# Substitutions at the interface of a minibinder and TusD

The binder covers a surface of Ferrimonas TusD, a sulfurtransferase complex subunit, where a helix lies beside the C-terminal strand. Hydrophobic side chains fill the space between them, and polar and charged residues line the rim.

Target sequence: MSSFVVVVNGEAYGSQSALSAVKFCETLIEMGHQLEQVFFYQNGVLNASRLQLPAADETNLLKRWQRLHTSHGTPLVSCVSAGLRRGIIDAEAAEDAELDSANLASGFILGGLGELVTTMQNADRVVQF

Starting binder, 63 residues: VNRIVGRGRITVFDAEGTEELLRVIIDEPMSFNAFFPAMVEAAMEVLMAGYDTVTVKAEYDLN

In silico complex, binder last:
Amino acid sequence: MSSFVVVVNGEAYGSQSALSAVKFCETLIEMGHQLEQVFFYQNGVLNASRLQLPAADETNLLKRWQRLHTSHGTPLVSCVSAGLRRGIIDAEAAEDAELDSANLASGFILGGLGELVTTMQNADRVVQF
Amino acid sequence: VNRIVGRGRITVFDAEGTEELLRVIIDEPMSFNAFFPAMVEAAMEVLMAGYDTVTVKAEYDLN
């Protein structure tokens, strides 16, 4: 049985990369493949912000990622170091930095590259965007 | 509502995104809903040929 990890390097709405990635994940699941995890790295961590206000005629990428998690249990893991550098923070990091709010969207967790490497070693396939 | 993709390109690269391993040119109208299964199939063809990791790029026009 083949299992997949998808790595997202592209930010939401800056190119077609994140749209292609979420459509790939949705299609992969519809075709009966197993999606073990989506990992957001580098600029891809911007997909995890709850502070995204797309135009009315744009698909809501965040809601599509969140639906993967809520409907299929897909883990959504945002790189902690890339996120902190780009302003994607959870409640713990906000408290530690004495900030008054956090912006990591529901359904996402912060994770490190070590955890990504472990997940990739246990997965059969990796597809990057 | 089906939407016709006029022309599209799916490119599958090695892990680093530097070597093109497969390119699929869609040179005739294709519904938008058919394009993304084609993208999954292109990635799978390269992975089934013995690659563990690929990088995928998809481009399309609505003309």

The binder's third strand pairs with the target backbone at V126 and Q128, while its helix rests against target F24, T27 and M31. All structures and binding changes here come from computational prediction, with nothing measured in the lab. Each design is built from, and compared with, the best one so far, called the parent sequence.

## 1. M48->D and D52->K

The M48->D, D52->K design looks like a large improvement in predicted binding. On the binder's helix, M48 only grazes target R125, whereas aspartate forms a salt bridge with it. In the following loop, K52 keeps the backbone pairing with target V126 and adds hydrogen bonds to the backbone of target M120, Q121 and A123. Lysine plausibly suits the carbonyls exposed where this target helix ends. Both substitutions carry forward, their contributions unseparated.

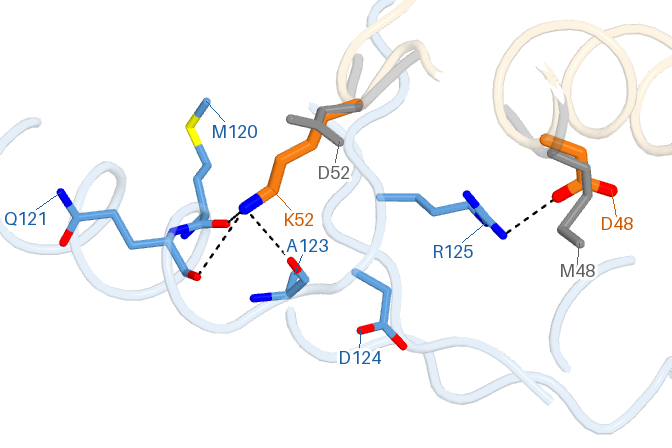
D52->K and M48->D near target M120, Q121, A123, D124 and R125, with old side chains gray, new ones orange and target residues blue. Each close-up shows one of several predicted models, with close polar atoms joined by dashes; the text counts only contacts that most of the models share.

## 2. L47->F and K52->L

Under L47->F and K52->L, the interface is predicted to become much weaker. In the parent sequence, helix residue L47 lies against target R125. The variant cannot be placed reliably, so its contacts are unknown, but a leucine side chain cannot supply K52's hydrogen bonds. Neither substitution is kept.

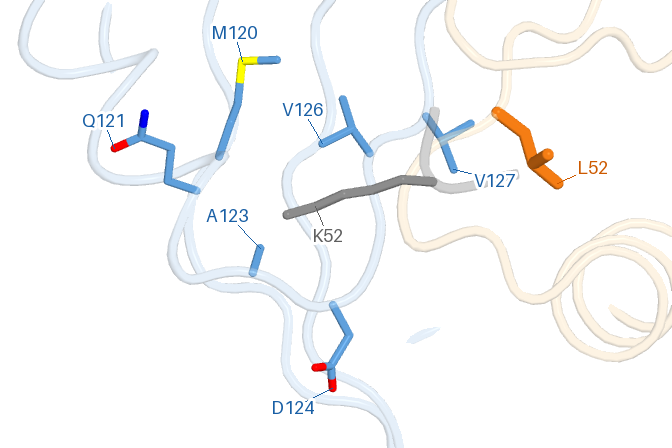
K52->L, laid onto the earlier pose, near target M120, Q121, A123 and V126.

## 3. K52->N and A58->M

Relative to the parent sequence, K52->N with A58->M gives a far poorer predicted binder, and the pair is dropped. Again, no trustworthy pose emerges. Asparagine may lack lysine's reach and charge, or methionine may fit badly on the third strand, where A58 skims target Q16 and S20.

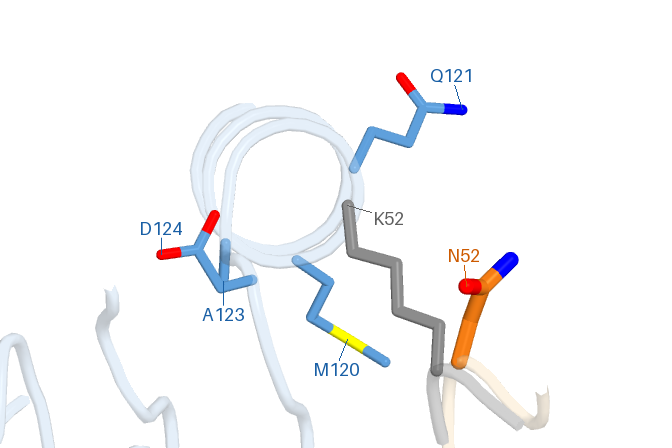
K52->N near target M120, Q121, A123 and D124.

## 4. V1->D and F36->G

For V1->D and F36->G, the computed verdict is improved binding. The binder's first residue, previously without a stable partner, forms salt bridges with target K23 and R64, despite the like charge of target E26 nearby. Glycine removes a ring that lay against K23, and binder N33 and M39 now contact that lysine, while binder V40 reaches target L28. Less bulk may let the helix settle better. Both substitutions join the parent sequence.

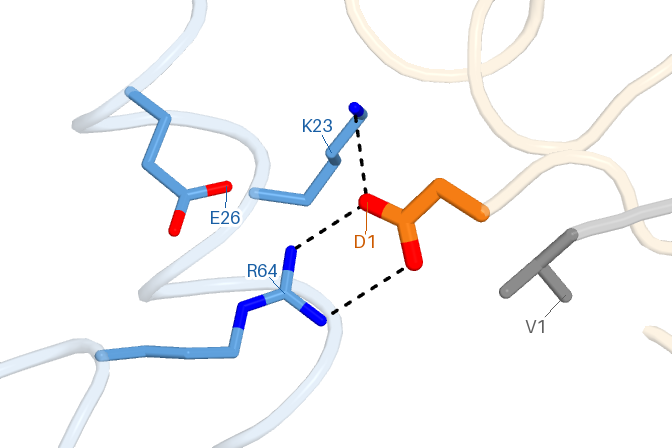
V1->D near target K23, E26 and R64, with the old binder laid onto the new pose.

## 5. V54->I and Y60->N

The predicted consequence of V54->I and Y60->N for complex formation is a loss. On the third strand, I54 preserves valine's backbone pairing and its contact with target V127. N60 still hydrogen-bonds to target Q16 but lacks tyrosine's packing there and its bond to target S20. Either the missing ring or the extra bulk at 54 could be responsible, and neither change stays.

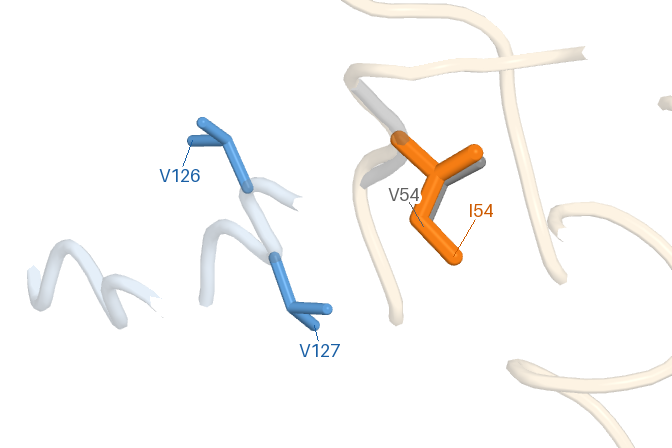
V54->I beside target V126 and V127.

## 6. F32->Y and A58->I

The F32->Y, A58->I design looks like a step backward in predicted binding. Y32 keeps the helix's contacts with target L19 and K23 and adds a bond to the L19 backbone, while I58 meets target S20. However, binder D1 loses its salt bridge to K23, and binder Y60 its bond to S20. The additions may displace more useful contacts, and the parent sequence stands.

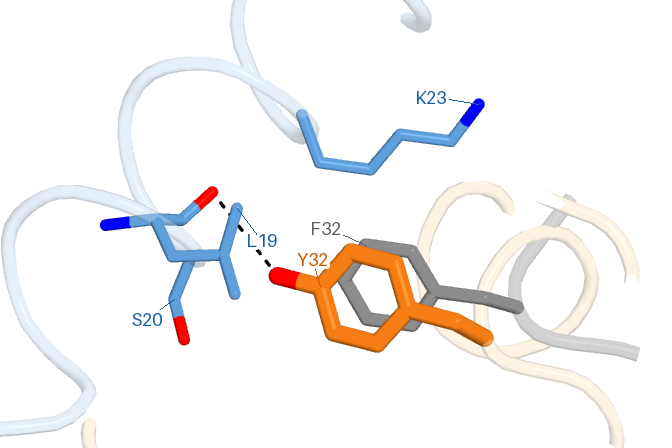
F32->Y beside target L19, S20 and K23.

## 7. G36->Q and T55->R

With G36->Q and T55->R, the modelled interface becomes much weaker, so both are discarded. Glutamine puts bulk back against target K23, and binder V40 loses target L28, consistent with crowding under the helix. On the strand, arginine touches target Q128 but forfeits threonine's hydrogen bond to it.

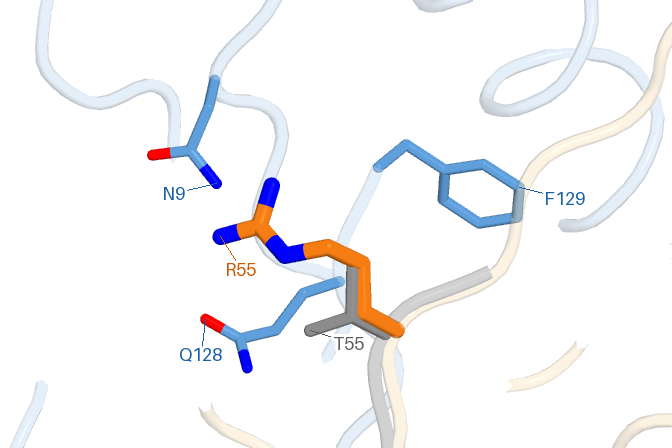
T55->R near target N9, Q128 and F129.

## 8. N33->E and G36->E

Compared with the parent sequence, N33->E and G36->E make a far poorer predicted binder. E36 gains a salt bridge to target K23 but sits near the negative target E26. Meanwhile, binder position 33 loses its hydrogen bond to K23, and binder D1 its bridge to target R64. Repulsion and crowding probably outweigh the new charge pair, and neither substitution is retained.

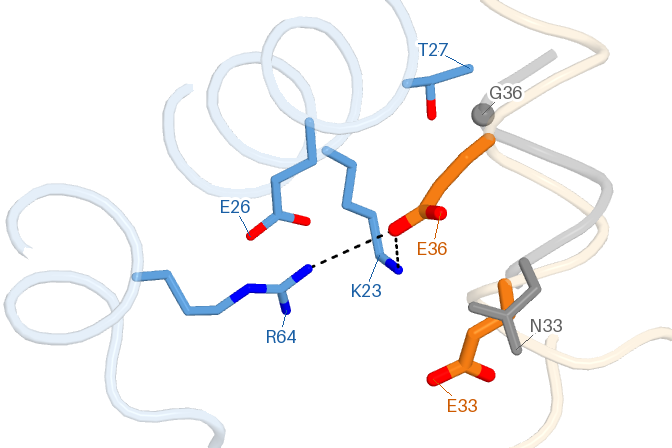
G36->E and N33->E near target K23, E26, T27 and R64.

## 9. V40->I and T53->L

For V40->I and T53->L, the prediction is weakened binding, and the pair is set aside. I40 touches the same target residues as valine (F24, T27, L28 and M31), and L53 still lies against target V126 and Q128. Binder K52 loses its bond to target Q121, but otherwise the contacts explain little.

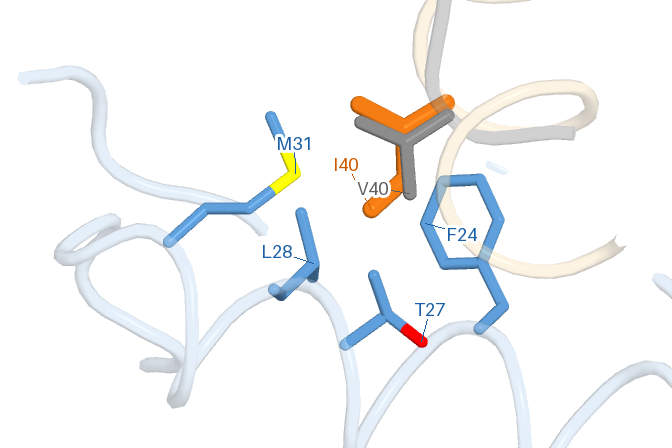
V40->I among target F24, T27, L28 and M31.

## 10. V40->L and M44->Y

The expected effect of V40->L and M44->Y on complex formation is a loss. Leucine gives up the contact with target T27. One helical turn along, tyrosine keeps methionine's contacts with target F4 and R125 and adds hydrogen bonds to target S2 and H33. Both larger residues tried at 40 accompany a decline, suggesting that valine fits best, though neither is tested alone. The parent sequence remains.

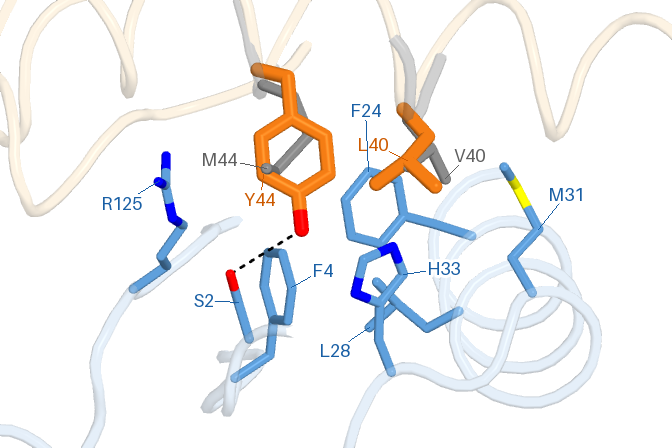
V40->L and M44->Y among target S2, F4, F24, L28, M31, H33 and R125.

## 11. D1->Y and D48->N

The D1->Y, D48->N design looks like a wash for predicted binding and is not adopted. Tyrosine abandons the salt bridges to target K23 and R64 and merely brushes target D57. N48 holds target R125 through a neutral hydrogen bond. These charges seem dispensable, which points indirectly to positions 52 and 36 as sources of the earlier gains.

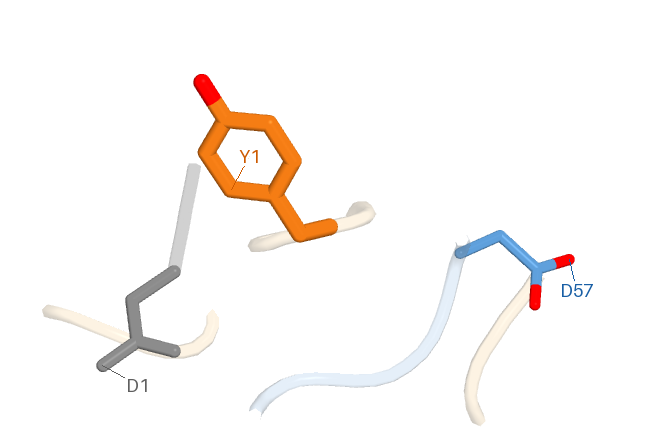
D1->Y near target D57, with the old binder laid onto the new pose.

## 12. P37->R and L47->Q

Under P37->R and L47->Q, the interface is predicted to become stronger. Glutamine keeps leucine's contact with target R125 and adds hydrogen bonds to R125 and the target V126 backbone. R37 rests on target T27 as proline did, but has a backbone NH that may benefit the helix. Either could underlie the gain, which comes despite binder Y60 losing its bond to target S20. Both carry forward.

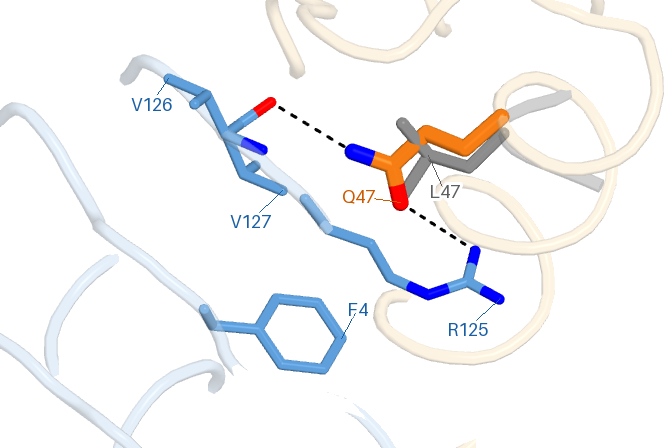
L47->Q near target F4, R125, V126 and V127.

## 13. G36->A and T55->V

Relative to the parent sequence, G36->A and T55->V give an equivalent predicted binder, and are not kept. Alanine touches target K23 and T27, apparently small enough to fit. Valine, shaped like threonine, stays against target Q128 without the hydrogen bond, so that bond may matter little.

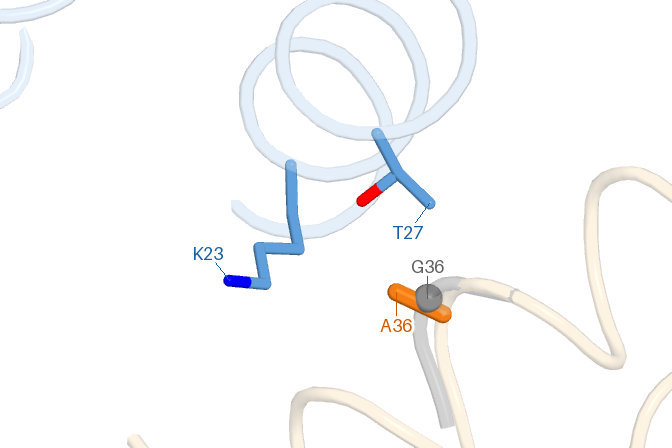
G36->A beside target K23 and T27.

## 14. Q47->F and D48->E

For Q47->F and D48->E, computed binding is essentially unchanged, and the parent sequence holds. Phenylalanine trades hydrogen bonds for contacts with target F4 and V127, while E48 fails to maintain the bridge to target R125. Tolerance of F47 here suggests that losing K52 is the main problem in design 2.

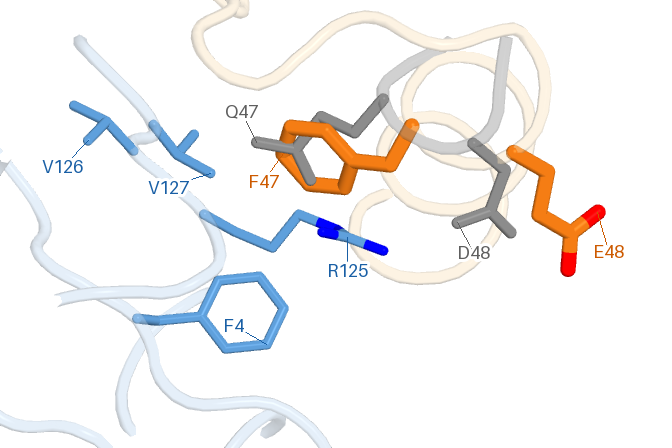
Q47->F and D48->E near target F4, R125, V126 and V127.

## 15. M44->E and A58->H

M44->E and A58->H make no appreciable difference to predicted complex formation, and neither is taken up. E44 loses target F4 but hydrogen-bonds to target H33, perhaps in compensation. H58 only skirts target Q16 and S20, lacking the backbone bond that A58 makes to S20 in the parent sequence.

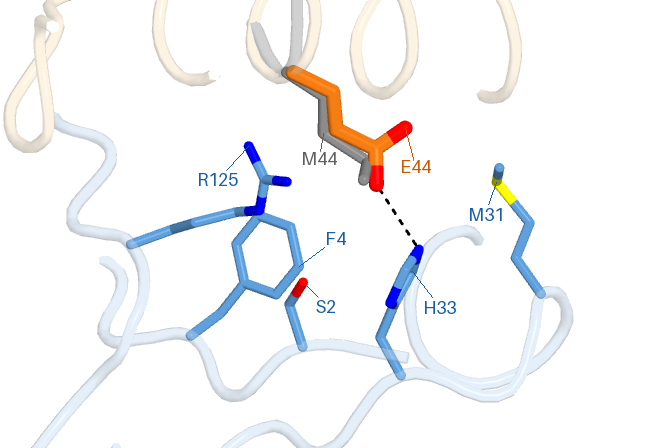
M44->E near target S2, F4, M31, H33 and R125.

## 16. Q47->M and D48->N

The Q47->M, D48->N design looks level with the parent sequence in predicted binding and does not replace it. Methionine lies against target F4, R125 and V127, while asparagine hydrogen-bonds to R125 in place of the salt bridge. Broader packing again seems to offset glutamine's lost bonds.

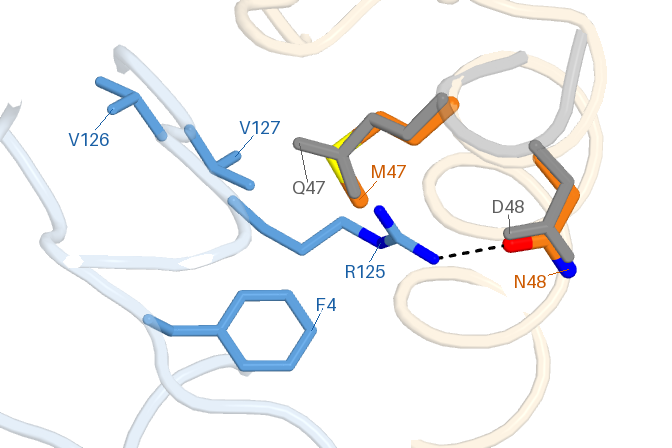
Q47->M and D48->N near target F4, R125, V126 and V127.

## What TusD wants from a binder

Design 12 is the best overall, with a confidently modelled interface and far better predicted binding than the start. It carries V1->D, F36->G, P37->R, L47->Q, M48->D and D52->K.

Final sequence: DNRIVGRGRITVFDAEGTEELLRVIIDEPMSFNAFGRAMVEAAMEVQDAGYKTVTVKAEYDLN

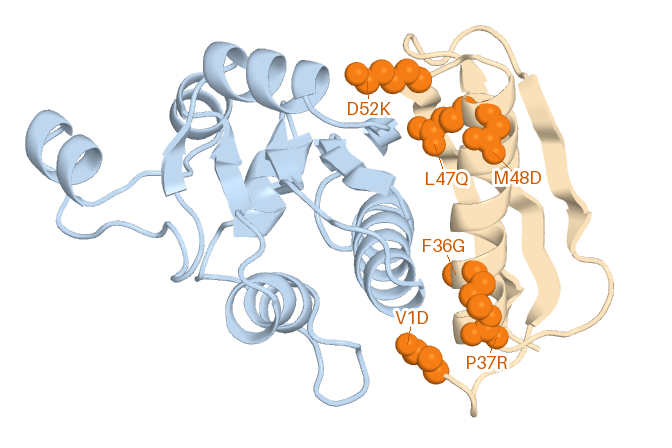
The final complex, with the target pale blue, the binder pale orange and side chains that differ from the start as orange spheres.

The predictions favor a binder whose positions 52, 54 and 56 pair with the target backbone at V126 and Q128, while its M39, V40 and A43 cover the hydrophobic patch around target F24. Because substitutions come in pairs, individual preferences are inferences. The clearest are lysine at binder position 52, reaching the backbone at the end of a target helix, and glycine or alanine at 36, beside target K23.

Near target R125, the predictions allow more variety: binder position 47 accepts hydrogen-bonding glutamine or broadly packing methionine or phenylalanine, and 48 needs no charge. They lean toward arginine over proline at binder position 37, and toward keeping binder F32, N33 and Y60. They disfavor bulk at 36, especially acidic bulk near target E26, and, more tentatively, larger side chains at binder positions 40 and 53 to 55.